The target is the NIPSNAP domain-containing protein from Microbacteriaceae: MNGAVVEIRRYIAHPGKRAELAKYMDRVVIPFVQARGVEVTASLLDQTDENAYIWIRSFQDESDRERKYEAIYQNPEWVETIAPVVSGLMDFDRAVITIASPTIE

The starting binder is a nanobody, numbered sequentially along the chain shown: QVQLVESGGGLVQPGRSLRLSCAASGYNISNSIMAWYRQAPGKQRELVASISDIGLTKYADSVKGRFTISRDNGKNTVYLQMNSLKPEDTAVYYCNVKGTDYWGQGTQVTVSS

Predicted structure:
Amino acid sequence: MNGAVVEIRRYIAHPGKRAELAKYMDRVVIPFVQARGVEVTASLLDQTDENAYIWIRSFQDESDRERKYEAIYQNPEWVETIAPVVSGLMDFDRAVITIASPTIE
Amino acid sequence: QVQLVESGGGLVQPGRSLRLSCAASGYNISNSIMAWYRQAPGKQRELVASISDIGLTKYADSVKGRFTISRDNGKNTVYLQMNSLKPEDTAVYYCNVKGTDYWGQGTQVTVSS
Repeated sequence: MNGAVVEIRRYIAHPGKRAELAKYMDRVVIPFVQARGVEVTASLLDQTDENAYIWIRSFQDESDRERKYEAIYQNPEWVETIAPVVSGLMDFDRAVITIASPTIE
Repeated sequence: QVQLVESGGGLVQPGRSLRLSCAASGYNISNSIMAWYRQAPGKQRELVASISDIGLTKYADSVKGRFTISRDNGKNTVYLQMNSLKPEDTAVYYCNVKGTDYWGQGTQVTVSS
């Protein structure tokens, strides 16, 4: 799709927490964002950095991304329940977020 | 041309609340980690709270349970709700885009009996 936005999110889990982070992402976070229209294309463990977790999602365009961000990240369940759990499993100061345009359709 | 403008500071009695705002212009904060720092006279600047693009938060131990960082990307603004203020919270509070040299001018918070 022209204008499509791919977002690659690389998280660094706290030492010893990556398996727990990945499980929570798969069982809670990903279903939560999928229910709100986000396409999640990958959930991955980095094979060279034992603390790194990667997930990839896509949006129709930047406006779609902004709209979904507002709907998801201001939701009370996210703010009061999900975000505190994720904050305890990873160091978001070390996260790398890449926003990209796809080259293959 | 990037500006971060803090507001909401003031003089308050211990136990009271203040809400700080940091309005950004010339820079879209939506994809950034935003932070509040504070600096008391004669002391080093210290991190008070930070918030990721998706609302993950971190707090200094001294403010946990009393301060809440939040963001409104639609208003390009970050907030710090400061409850149960103590004299040791007295400082200039600065807003920062983490990983950049973008800082606000600071807003003074003074807590005194």

Every structure and every change in binding described here comes from a prediction model's computation; nothing was measured in the lab.

The first variant changes D to E at position 53, in CDR2 of the binder. In the starting design, D53 forms a salt bridge with the target's R9. Binder with D53E: a stronger predicted hit than the starting design, so it becomes the current lead. E53 keeps the salt bridge with R9. Both side chains are negatively charged, and glutamate is slightly longer; that extra reach may suit R9 better, though the contacts themselves look the same.

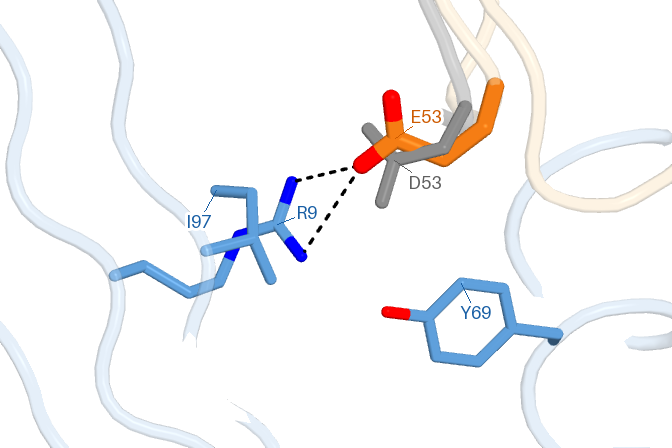
D53E in CDR2 of the binder, with the old side chain in gray, the new one in orange and the target's R9, Y69 and I97 in blue. In every panel, a dashed line is a polar contact in that particular model; the discussion ignores those that don't recur across predictions.

The next variant, built on that lead, changes G to R at position 55, also in CDR2. G55 has no side chain beyond a hydrogen and makes only glancing contact with the target's A83. The modelled interaction between the target and the G55R variant is essentially unaffected, and the current lead stays in place. R55 does gain something visible: its side chain hydrogen-bonds to the backbone of the target's Y73. Perhaps the cost of ordering a long, flexible side chain offsets that new bond.

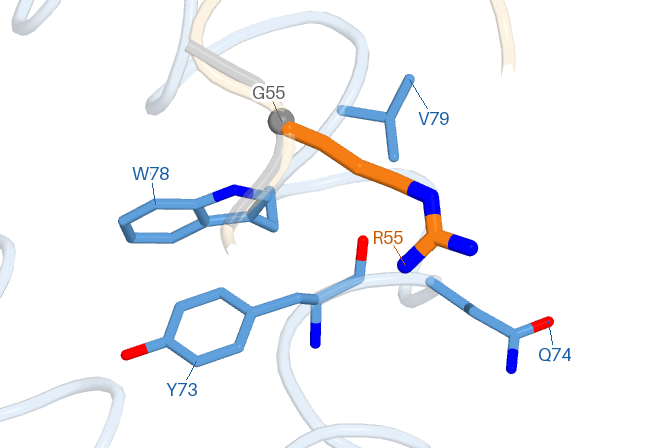
G55R in CDR2, shown with the target's Y73, Q74, W78 and V79.

Two neighboring CDR2 residues change together in the following variant: T to E at position 57 and K to R at position 58. In the current lead, the backbone of T57 hydrogen-bonds to the target's S87. K58 forms salt bridges with D91 and D93 and lies against F92. As a result of T57E and K58R, predicted affinity toward the target is lost, and the lead is kept. Yet E57 retains the backbone bond to S87, and R58 retains both salt bridges and the contact with F92. The listed contacts therefore don't explain the loss, nor do they show which change is responsible.

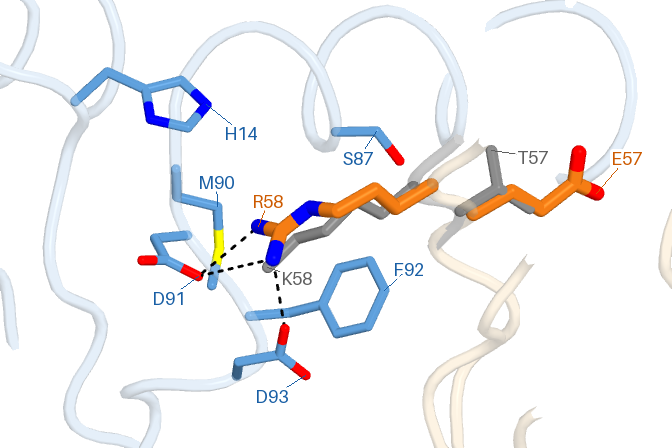
T57E and K58R in CDR2, shown with the target's H14, S87, M90, D91, F92 and D93.

Position 58 is then changed on its own, from K to V. The lysine it replaces pairs its positive charge with the target's D91 and D93 while resting against F92. For the K58V variant, predicted binding to the target deteriorates greatly, and the lead stands. V58 still touches F92 and D93, but it carries no charge. The likely reason is that two acidic target residues lose their positively charged partner, which contact with a greasy side chain cannot replace.

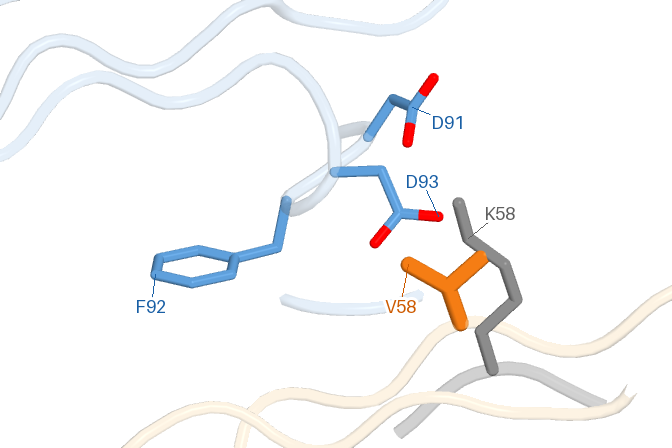
K58V in CDR2, shown with the target's D91, F92 and D93.

Another variant changes L to N at position 56 in CDR2. L56 sits against a largely hydrophobic patch of the target made of A83, V86, M90 and F92. Carrying L56N, the binder forms a predicted interaction with the target that is far weaker than that of the current lead, which is retained. The model finds no placement it can trust for N56, so no new contacts can be read. Asparagine is polar, and probably a poor match for this greasy surface.

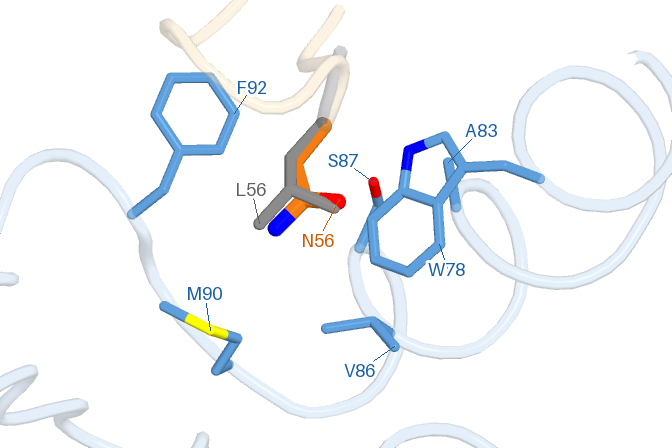
L56N in CDR2, with the variant laid onto the earlier design's pose, near the target's W78, A83, V86, S87, M90 and F92.

Two changes now come together in CDR2: S to I at position 52 and E to Y at position 53. S52 is a small residue lying against the target's F92, and E53 holds the salt bridge with R9. Binder with S52I and E53Y: a far weaker predicted hit than the current lead, which is not replaced. The interface can no longer be modelled with confidence. Tyrosine has no negative charge to offer R9, which may contribute, but the pair does not reveal how much each change matters.

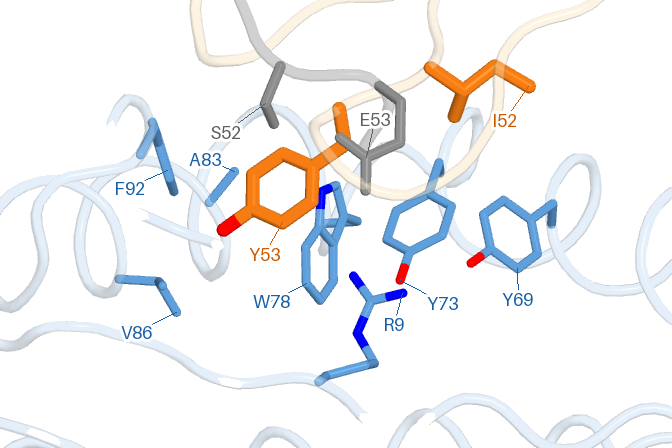
S52I and E53Y in CDR2, shown with the target's R9, Y69, Y73, W78, A83, V86 and F92.

The next pair is I to Q at position 54 and L to W at position 56, both in CDR2. I54 lies against the target's R9, Y73 and W78, and its backbone hydrogen-bonds to W78. L56 covers A83, V86, M90 and F92. The predicted interaction between the target and the I54Q, L56W variant suffers severely, so the lead carries on. Neither new residue has a reliable modelled position. One change brings polarity and the other bulk to a hydrophobic area; either could plausibly hurt, and the pair cannot separate them.

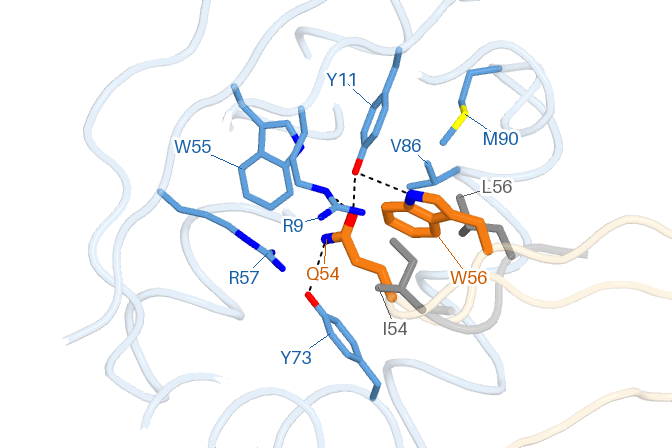
I54Q and L56W in CDR2, shown with the target's R9, Y11, W55, R57, Y73, V86 and M90.

Position 56 is next changed alone, from L to H. The leucine it replaces makes the same contacts with A83, V86, M90 and F92 of the target. As a result of L56H, much of the predicted affinity toward the target is lost, and the lead remains. Once again the computed complex is too uncertain to give new contacts. Histidine has a ring, but a polar one, and that polarity is a plausible reason for the poor match.

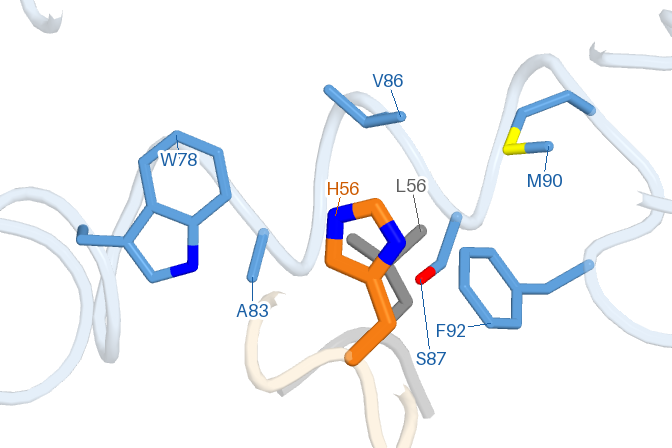
L56H in CDR2, shown with the target's W78, A83, V86, S87, M90 and F92.

Another variant pairs L to F at position 56 with K to R at position 58. L56 contributes its hydrophobic contacts with A83, V86, M90 and F92, while K58 has salt bridges to D91 and D93 and touches F92. For the L56F, K58R variant, binding to the target probably deteriorates, and the lead is unchanged. F56 keeps all the leucine's contacts and adds Y11 and W78. R58 stays on F92 and keeps its salt bridge with D93, but loses the one with D91. That missing charge pair may matter, although the two changes are not yet separated.

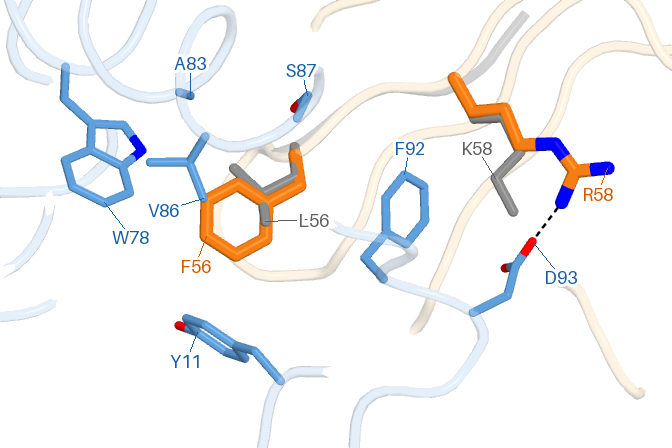
L56F and K58R in CDR2, shown with the target's Y11, W78, A83, V86, S87, F92 and D93.

The change from L to F at position 56 is then made without its partner. It starts from the same leucine, set against A83, V86, M90 and F92. Carrying L56F alone, the binder forms a predicted interaction with the target that is weaker than that of the current lead, which is kept. F56 again reaches Y11 and W78 as well as the original four residues. More contacts do not mean a better prediction here; the larger, rigid ring may simply fit less comfortably than leucine.

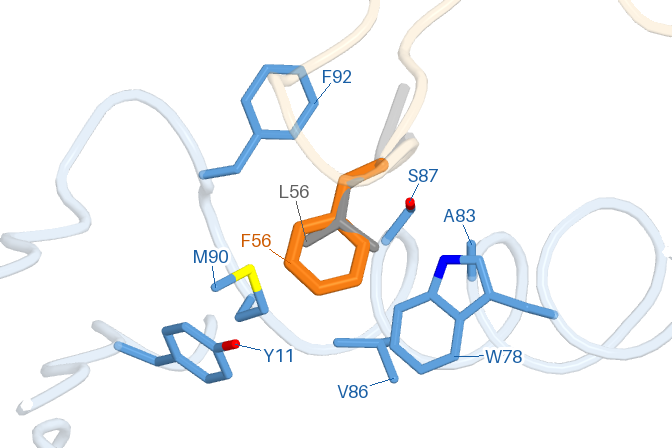
L56F in CDR2, shown with the target's Y11, W78, A83, V86, S87, M90 and F92.

Next, I becomes F at position 51 in CDR2. I51 sits at the margin of the interface, with only slight contact with the target's F92. Binder with I51F: a far weaker predicted hit than the current lead, which holds its place. F51 makes the same slight contact with F92, so the target contacts at this position do not account for so large a loss.

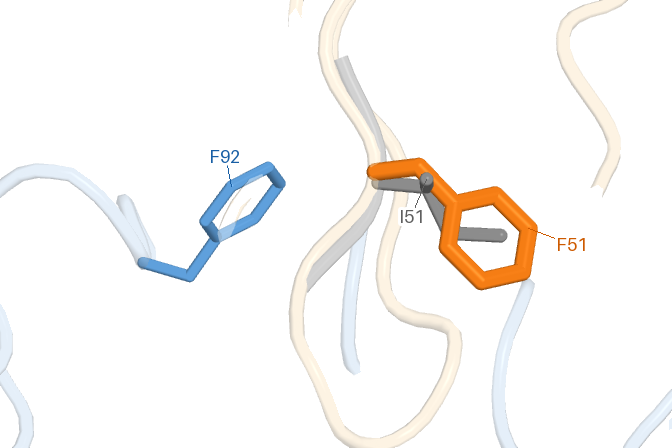
I51F in CDR2, shown with the target's F92.

Two separate loops change in the next variant: N to D at position 31 in CDR1, and G to F at position 99 in CDR3. In the current lead, N31 makes only marginal contact with the target's R65, and G99 has no steady contact with the target. The predicted interaction between the target and the N31D, G99F variant benefits, and this variant becomes the current lead. D31 now forms a salt bridge with R65, and F99 rests against D93, while K58 loses its salt bridge with D91. Opposite charges at D31 and R65 offer a likely reason for the gain, but the two changes were not tested apart.

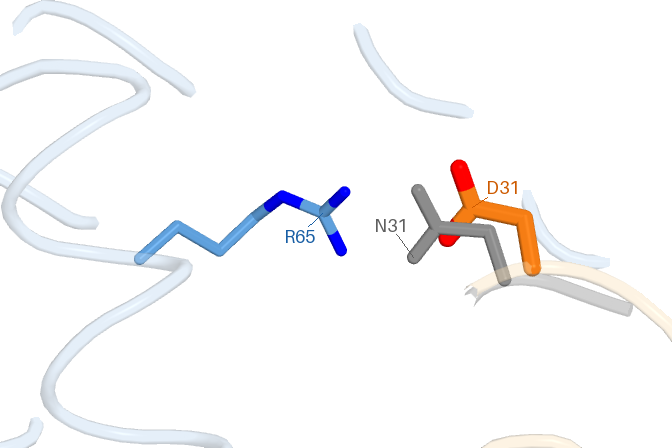
N31D in CDR1, shown with the target's R65.

On this new lead, S becomes M at position 50 and E becomes S at position 53, both in CDR2. S50 touches the target's F92, and E53 forms the salt bridge with R9. As a result of S50M and E53S, predicted affinity toward the target falls sharply, and the lead is retained. The modelled binder shifts on the target. M50 has no steady contact, and S53 only grazes V79. I54 moves off R9, L56 off M90, and K58 loses its salt bridge with D93. Losing the negative charge opposite R9 may help explain this, but M50 changed at the same time.

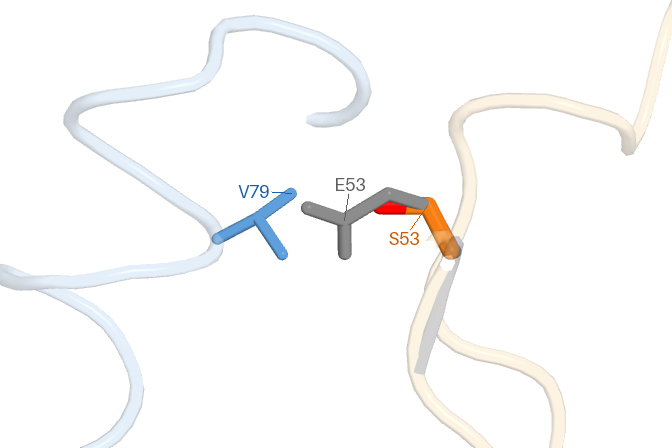
E53S in CDR2, with the old binder laid onto the new pose, near the target's V79.

The next variant changes I to R at position 54 in CDR2. I54 lies against R9, Y69, Y73 and W78 of the target, and its backbone hydrogen-bonds to W78. For the I54R variant, predicted binding to the target deteriorates greatly, and the lead stays. No dependable arrangement emerges for R54. A likely problem is the positive charge, placed where a hydrophobic side chain had been and close to the target's own positively charged R9.

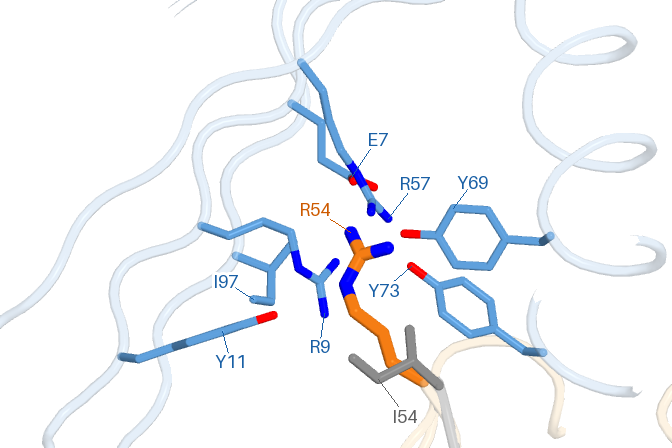
I54R in CDR2, with the variant laid onto the earlier design's pose, near the target's E7, R9, Y11, R57, Y69, Y73 and I97.

S to M at position 50 now returns with a different partner, I to A at position 51. S50 touches F92 of the target, and I51 has slight contact with the same residue. Carrying S50M and I51A, the binder forms a predicted interaction with the target that is weaker than that of the current lead, which is kept. M50 touches both F92 and D93, A51 still brushes F92, and I33 gains contact with D93. Meanwhile K58 and K98 lose their salt bridges with D93, and I54 loses R9. The lost charge pairs are a plausible reason, though the pair of changes cannot be divided.

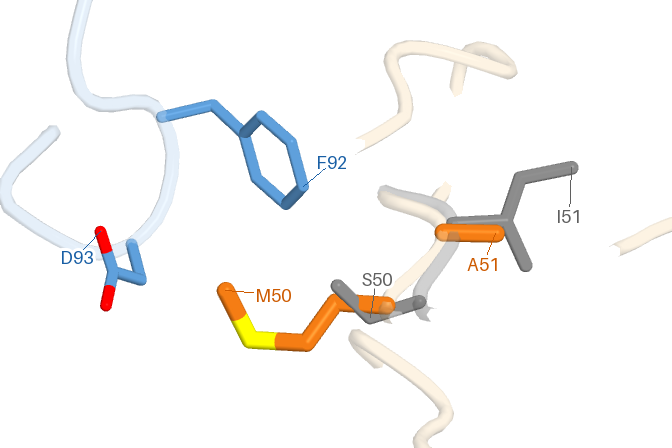
S50M and I51A in CDR2, shown with the target's F92 and D93.

Position 52 in CDR2 is next changed alone, from S to Y. S52 is the small residue resting against the target's F92. Binder with S52Y: a far weaker predicted hit than the current lead, which remains. The model gives no settled position for Y52. Tyrosine is much larger than serine, so crowding is a reasonable suspicion.

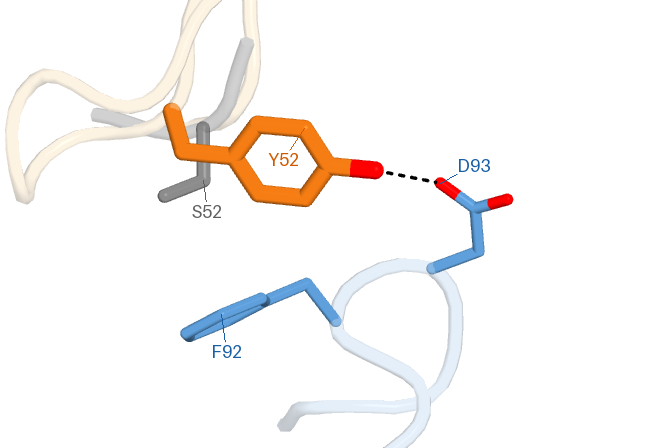
S52Y in CDR2, shown with the target's F92 and D93.

The last variant changes I to F at position 33 in CDR1. I33 makes hydrophobic contact with F92 of the target. The predicted interaction between the target and the I33F variant suffers severely, and the lead is not displaced. The new ring cannot be placed with confidence. Both side chains are hydrophobic, so the phenylalanine's greater size or different shape is the likelier difficulty.

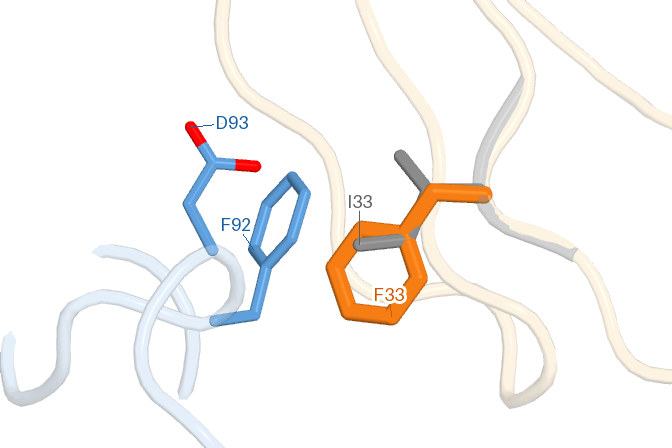
I33F in CDR1, with the variant laid onto the earlier design's pose, near the target's F92 and D93.

The overall best design carries D53E, N31D and G99F, and its binding is predicted to be far better than that of the starting nanobody: QVQLVESGGGLVQPGRSLRLSCAASGYNISDSIMAWYRQAPGKQRELVASISEIGLTKYADSVKGRFTISRDNGKNTVYLQMNSLKPEDTAVYYCNVKFTDYWGQGTQVTVSS

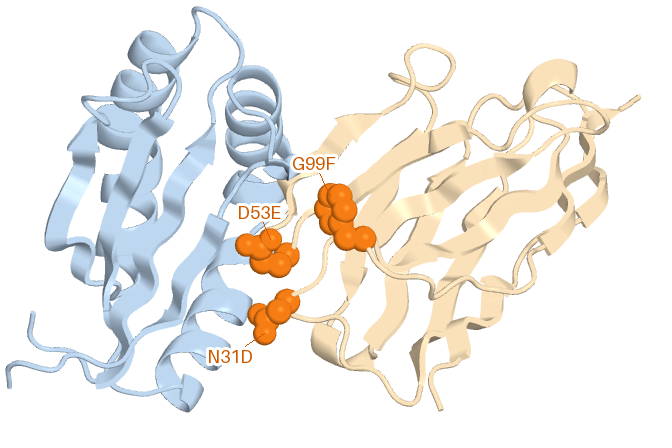
The whole final complex, with the target in pale blue, the binder in pale orange and the side chains that differ from the start as orange spheres.

The predictions favor a binder that matches this target's charges around a compact hydrophobic center. Opposite R9, position 53 wants an acid, with glutamate preferred over aspartate; both variants lacking one fare far worse, though each carries a second change. Position 58 wants a positive charge near D93, and lysine is the safest choice: valine is far worse, while arginine has been tried only alongside other changes. An aspartate at position 31 can pair with R65, but its benefit has not been separated from that of phenylalanine at position 99.

In the center, position 56 favors leucine over polar residues and over the larger phenylalanine. Position 54 favors isoleucine; arginine is far worse, and glutamine fails in company with another change. Around F92, isoleucine suits position 33 and serine suits position 52, where larger aromatic replacements are strongly disfavored. Serine at position 50 is also the safer choice, though methionine there has been tried only in pairs. Position 51 deserves care despite its slight contact, since phenylalanine alone is costly. Position 55 tolerates arginine without clear gain.

What to avoid, then, is removing charges that face R9 or D93, putting polar groups on the hydrophobic patch, or adding bulk simply to collect more contacts.